The target was a DNA primase/polymerase bifunctional N-terminal domain-containing protein from Streptomyces.

Target sequence: MATRTRNPGTDWLASCAPDPVQVHRSWDRDELALVRSGALWVAVEAAITPTVTAMQRIGPDCLGPVLVYPGADRAWWLLAPGAADLLADLPQLAVHPAGWGLRCPPADRYVNGLGWLEEPDGSGQLTNPAALVAAFGPAGSTRRPAGAAR

Starting minibinder sequence: NFQFLKDFFLFEVRFFADELRRRRHHHHDDDDDDHDHLVQAFLDFRRAIQDELGNGKRDDRAILKAFRKFLYALAQ

In silico complex, binder last:
């Protein structure tokens, strides 16, 4: 079958930066690219285990991109802007200010320890902050987390 | 590449040790079915990594999808 010529999620990520050509050049060199939050999305940081629990509660149809760094037990959510204040009182979350730079691999690659656990797909869909509050808050938490063992 | 295998194995070891420590402070019902499901998911993840290494081609997307599936099993 025909060759794969494009990844729409990778193209979408590059379009979030002022110079998408330079972003693609960094990825062509197997390097991370710095993409700043603010106008298009807000970055929210959490540990991986509660992130995965929240991803399951939110469900696949409503998730935006989620980046992970397994070596440091960190995850970053790309959220729709405009309601990030809803997250301020959740101690599991660190809401980064506008202009904060996320070090991004392309949508389908693992670069320098970072990879997309929920891959950008080109649609521009972002996780809704209210959905994240529900998934991380007491109403979303069950009394018994999934059995985490080896 | 051997480095991303280390990254994922170190994550597994870290979270297993933390979960064992947490469970020693709490006595909750453990279910043998949950244990078997987690073991199968772990073996599936390791198989996905081994298949990628055996091909001589690195398919990071496949490995990340297997990792996601493993993490979902951990969270259940």
């Amino acid at each position: 079958m025909a060759t794969r010529t494009r990844n729409p999620g990778t193209d979408w990520l590059a379009s979030c930066a002022p110079d998408p050509v330079q972003v693609h050049r960094s990825w062509d060199r197997d390097e991370l690219a710095l993409v700043r939050s603010g106008a298009l999305w807000v970055a929210v940081e959490a540990a991986i285990t509660p992130t995965v629990t929240a991803m399951q509660r939110i469900g696949p149809d409503c998730l935006g991109p989620v980046l992970v760094y397994p070596g440091a037990d960190r995850a970053w959510w790309l959220l729709a802007p405009g309601a990030a204040d809803l997250l301020a009182d959740l101690p599991q979350l660190a809401v980064h200010p506008a202009g904060w730079g996320l070090r991004c691999p392309p949508a389908d690659r693992y670069v320098n320890g970072l990879g997309w656990l929920e891959e950008p797909d080109g649609s521009g869909q972002l996780t809704n902050p209210a959905a994240l509050v529900a998934a991380f808050g007491p109403a979303g938490s069950t009394r018994r987390p999934a059995g985490a063992a080896r | 590449n051997f480095q991303f295998l280390k990254d994922f194995f170190l994550f597994e070891v870290r979270f297993f040790a933390d979960e064992l420590r947490r469970r020693r402070h709490h006595h909750h019902d453990d279910d043998d079915d949950d244990h078997d499901h987690l073991v199968q998911a772990f073996l599936d993840f390791r198989r996905a990594i081994q298949d990628e290494l055996g091909n001589g081609k690195r398919d990071d997307r496949a490995i990340l999808k297997a990792f996601r599936k493993f993490l979902y099993a951990l969270a259940q």

All structures and effects on binding were computed, and none was measured.

## Mutant 1: F11R+L64R

F11R+L64R was predicted to diminish binding sharply relative to the starting design, which served as the first reference. Binder F11 had rested against target P70, and binder L64 against target G115. With arginine at both positions, the binder could not be placed reliably. Long, charged side chains probably suited these nonpolar contacts poorly, although either mutation could have been responsible.

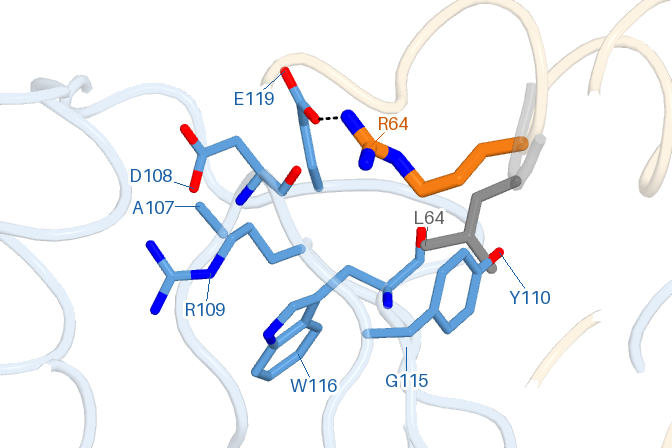
L64R near target Y110, G115 and W116, with the old side chain in gray, the new one in orange and target residues in blue. Only one of the repeated predictions is pictured each time, with dashes for its possible hydrogen bonds; a bond that most other predictions lack is treated as absent in the text.

## Mutant 2: F15N+Y72A

F15N+Y72A was a much poorer predicted binder. In the reference, binder F15 lay against target D73, while Y72 covered target V52, M55 and Q56 and hydrogen-bonded to Q56 through its backbone. The mutant had no well-defined binding mode, perhaps because losing both rings removed too much packing surface.

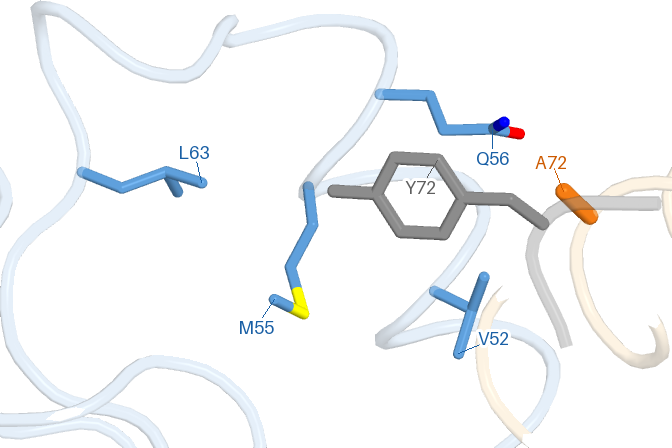
Y72A beside target V52, M55 and Q56.

## Mutant 3: F4M+H37R

With F4M+H37R, predicted binding was improved, and the mutant became the reference. M4, in the binder's first helix, packed against target Y110 as F4 had done. Position 37, in the second helix, made no lasting target contact as either residue. Flexible methionine may have fitted the tyrosine ring better, but the contacts did not reveal which mutation helped.

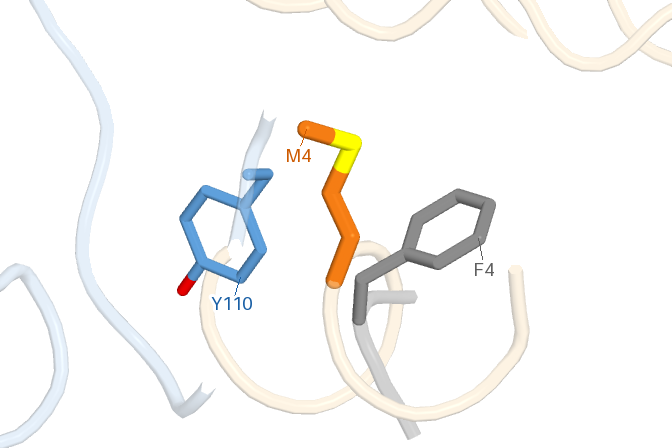
F4M next to target Y110.

## Mutant 4: L64M+R68K

L64M+R68K left predicted binding essentially unchanged and was not retained. In the binder's third helix, M64 kept leucine's contacts with target Y110 and G115 and also reached L117. K68 lost arginine's hydrogen bond to the backbone of target L117, but preserved the packing on that residue and the salt bridge to target E118. Conserving hydrophobicity at 64 and positive charge at 68 appeared sufficient.

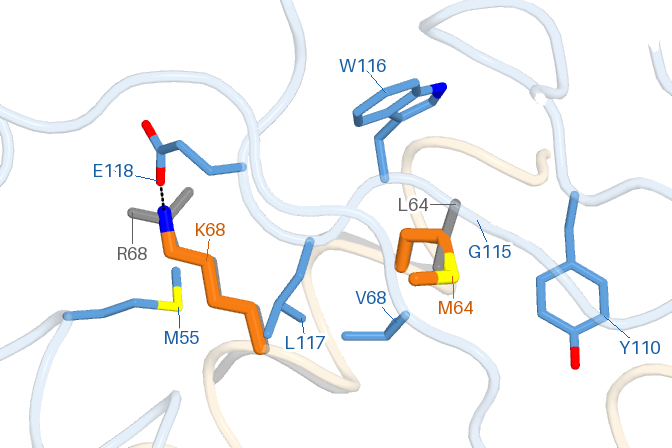
L64M+R68K near target Y110, G115, L117 and E118.

## Mutant 5: F11Y+R58M

F11Y+R58M was predicted to boost binding and was adopted as the reference. Binder F11 had packed on target I48; Y11 contacted both I48 and P70 and added a hydrogen bond to target T49, plausibly through its hydroxyl. In a binder loop, R58 had hydrogen-bonded to the backbone of target Y110 but sat near the like-charged target R109. M58 made no persistent contact, and binder N1 now bonded to the Y110 backbone. The added bonds, relief of repulsion, or both could have explained the gain.

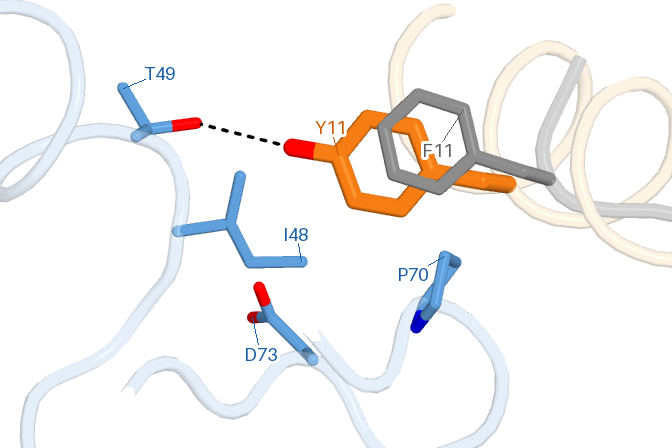
F11Y among target I48, T49 and P70.

## Mutant 6: Q3R+L64M

Predicted binding was about the same with Q3R+L64M, so the reference stood. Binder Q3 had only grazed target Y110, whereas R3 lay against target N112. M64 again added target L117 to the contacts with Y110 and G115. As in mutant 4, the extra reach brought no evident benefit.

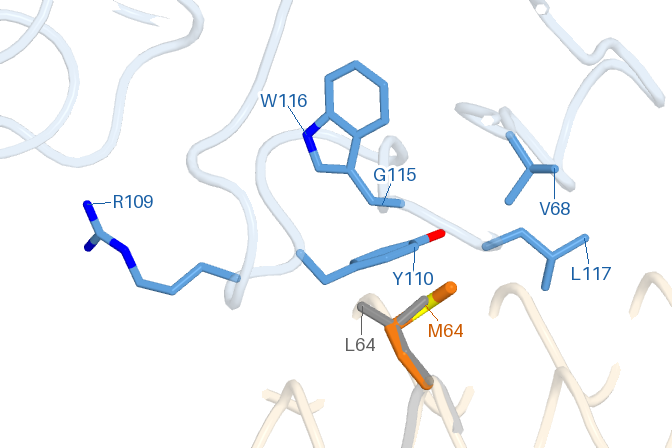
L64M beside target Y110, G115 and L117.

## Mutant 7: D33E+R61L

D33E+R61L greatly reduced predicted binding, and no reliable complex emerged. Binder D33 had made no stable target contact, whereas R61 had packed on target D108 and formed a salt bridge with E119. Leucine could offer no charge to this acidic patch, making R61L the likelier cause.

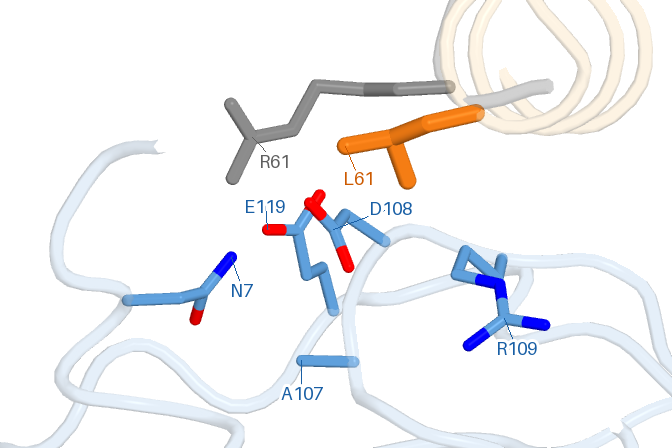
R61L, overlaid on the reference pose, near target D108 and E119.

## Mutant 8: D33E+Y72T

D33E+Y72T had no appreciable effect on predicted binding and was set aside. Binder position 33 still had no steady partner, and its tolerance of glutamate here further implicated R61L in mutant 7. T72 kept contact with target Q56 but lost the backbone hydrogen bond and the packing on V52 and M55. Binder R68 gained contact with M55, possibly compensating.

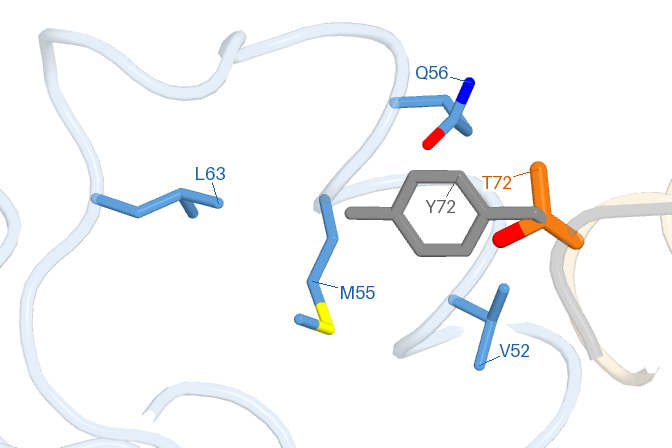
Y72T facing target V52, M55 and Q56.

## Mutant 9: H27D+Y72T

H27D+Y72T was neither a better nor a poorer predicted binder, and the reference was kept. Binder loop position 27 did not engage the target before or after mutation. Once more, T72 touched only target Q56 while R68 picked up target M55. The ring at 72 thus seemed dispensable, so the loss in mutant 2 may have reflected F15N or the smaller size of alanine.

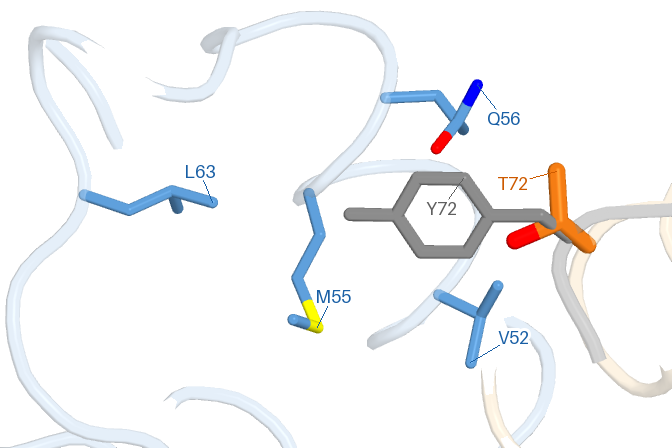
Y72T close to target M55 and Q56.

## Mutant 10: R22T+R68Q

R22T+R68Q was predicted to diminish binding severely, leaving the binder's position uncertain. Binder R22 had no consistent target contact, but R68 had packed on target L117 and paired with E118. Unlike the lysine tolerated earlier, neutral glutamine could not form that salt bridge, a plausible reason for the decline.

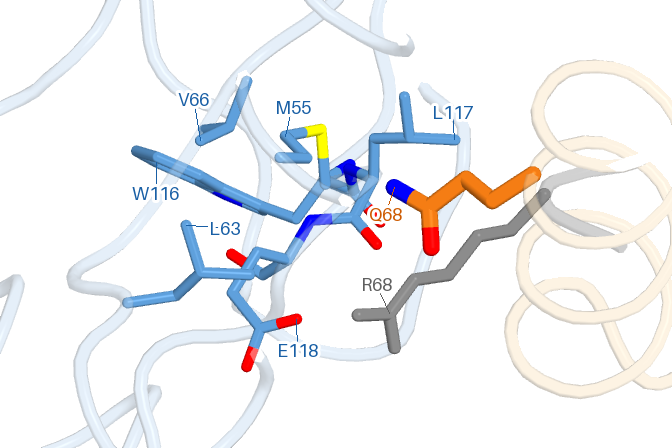
R68Q, superimposed on the reference pose, near target L117 and E118.

## Mutant 11: N1K+R22L

N1K+R22L was a poorer predicted binder than the reference. At the binder's N-terminus, K1 lost the hydrogen bond from asparagine to the backbone of target Y110 and found no substitute. Position 22 had no steady target contact as arginine or leucine. The lost bond offered the simplest explanation, although an indirect cost of replacing R22, here and in mutant 10, remained possible.

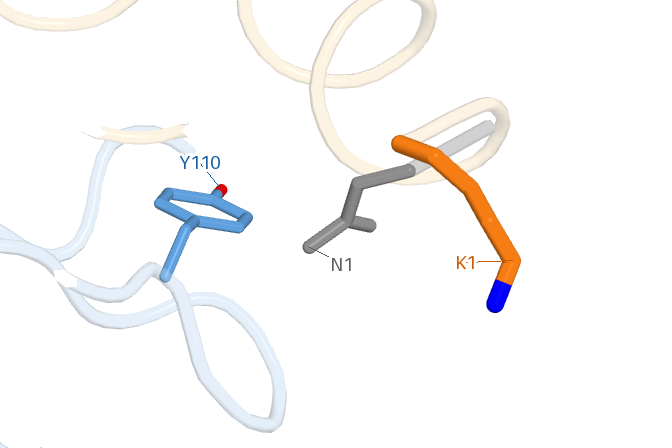
N1K near target Y110.

## Mutant 12: F8Y+R68A

For F8Y+R68A, predicted binding was strongly reduced, with no dependable placement on the target. Binder F8 had packed against target P70 and Y110, where an added hydroxyl may have been hard to accommodate. Alanine at 68 also removed the charge and length that had served target E118 and L117. Either change could have sufficed.

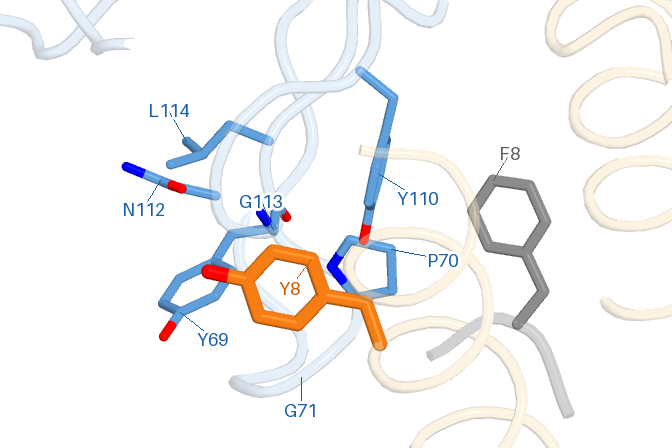
F8Y, laid over the reference pose, near target P70 and Y110.

## Mutant 13: D29W+D33I

D29W+D33I was a far poorer predicted binder and yielded no convincing complex. Neither aspartate, both in the binder's second helix, had steadily touched the target, so the contacts did not explain the result. Replacing them with bulky hydrophobic residues may have disturbed the binder's fold or charge balance.

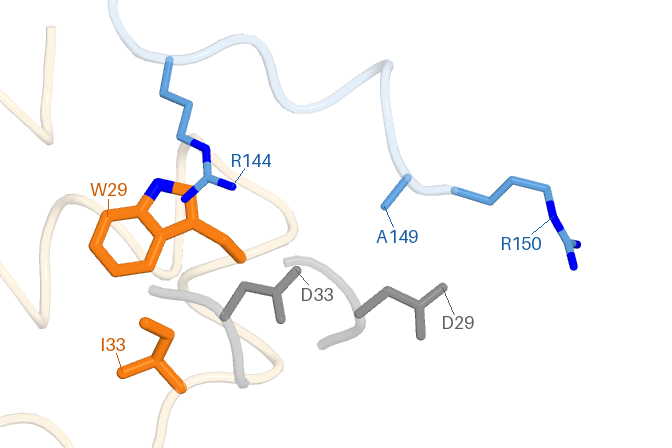
D29W+D33I, overlaid on the reference pose, with target R144, A149 and R150.

## Mutant 14: F8D+A75L

F8D+A75L was predicted to diminish binding substantially. Binder A75 had only brushed target V52, T53 and Q56, and L75 packed on V52 and T53. However, D8 lost the contacts with target P70 and Y110 and merely skimmed G113. The binder shifted: its F9 moved onto those target residues, while N1, M4 and D7 lost their interactions with Y110. A small, charged residue apparently could not replace the ring at 8.

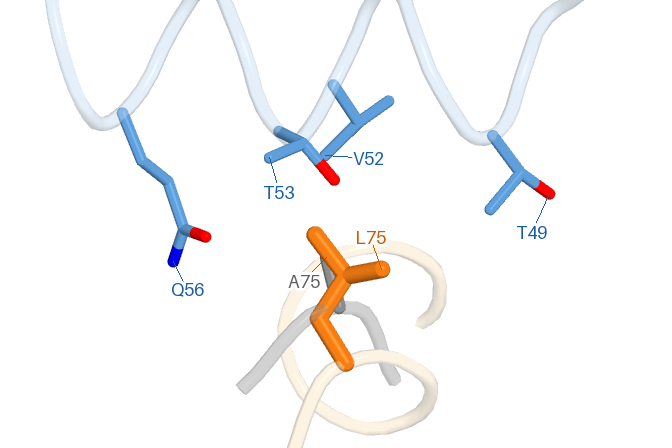
A75L beside target V52, T53 and Q56.

## Mutant 15: F8L+L64G

Predicted binding fell steeply with F8L+L64G, and the binding mode became ambiguous. Binder F8 had lain against target P70 and Y110, and L64 against Y110 and G115. Both mutations therefore withdrew bulk from around Y110, and glycine may also have destabilized the third helix. Their effects could not be separated.

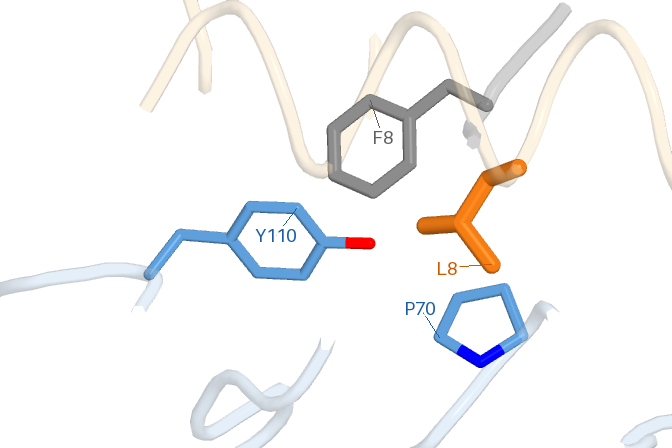
F8L next to target P70 and Y110.

## Mutant 16: R14K+F67L

R14K+F67L markedly reduced predicted binding. Binder R14 had hydrogen-bonded to the backbone of target P70, and F67 had lightly touched target P70 and L117. Neither replacement held a target contact. Lysine may have lacked the reach and geometry of the guanidinium group, and F67 may have helped support the binder's helices.

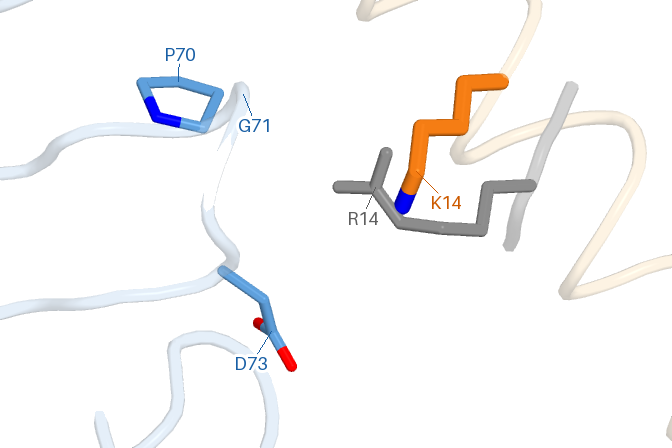
R14K near target P70, G71 and D73.

## Mutant 17: F8Y+D33E

F8Y+D33E was predicted to diminish binding greatly, with no trustworthy arrangement of the complex. Because D33E, at a noncontacting position, had been tolerated in mutant 8, F8Y was the probable cause. The site occupied by binder F8, against target P70 and Y110, seemed unable to accept even an added hydroxyl.

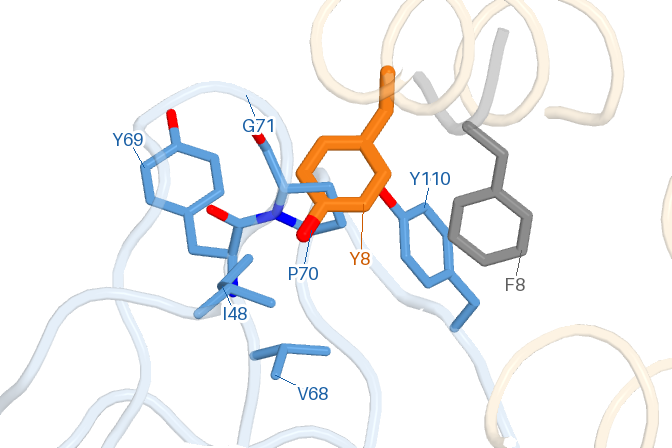
F8Y, superimposed on the reference pose, near target P70 and Y110.

## What the predictions favored

The best design was mutant 5, carrying F4M+H37R+F11Y+R58M. It was a much better predicted binder than the starting design, and its interface was modelled with confidence.

Final sequence: NFQMLKDFFLYEVRFFADELRRRRHHHHDDDDDDHDRLVQAFLDFRRAIQDELGNGKMDDRAILKAFRKFLYALAQ

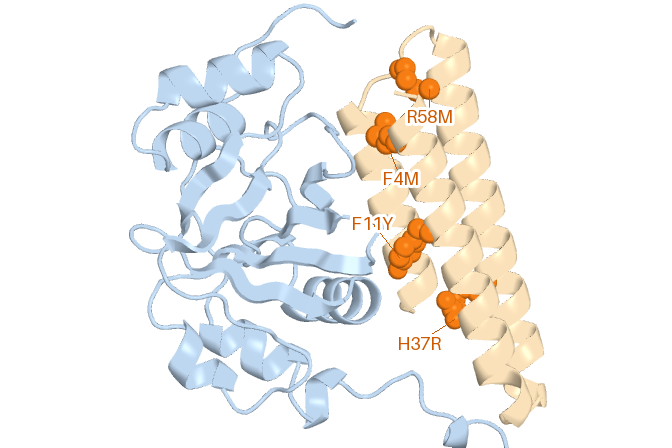
The final complex, with the target in pale blue, the binder in pale orange and side chains differing from the start as orange spheres.

The predictions favored a binder that surrounded target Y110, with packing from M4, F8 and L64 and hydrogen bonds from N1, D7 and D60. Phenylalanine was preferred at binder position 8, since every mutant with tyrosine, leucine or aspartate there fared much worse. Position 64 accepted leucine or methionine, whereas arginine and glycine appeared only in much poorer predicted binders. Near target I48, T49 and P70, the favored arrangement was tyrosine at binder position 11, with R14 bonding to the P70 backbone and F67 retained. Binder L71 covered target I48, V52 and L117 throughout the retained designs but was never varied, while position 72 tolerated threonine.

Charge also appeared to matter: the predictions favored arginine at binder position 61 for target E119, arginine or lysine at 68 for target E118, and possibly a neutral residue at 58, near target R109. They argued against neutralizing 61 or 68, altering F8, or replacing the second-helix aspartates at 29 and 33 together with bulky hydrophobic residues.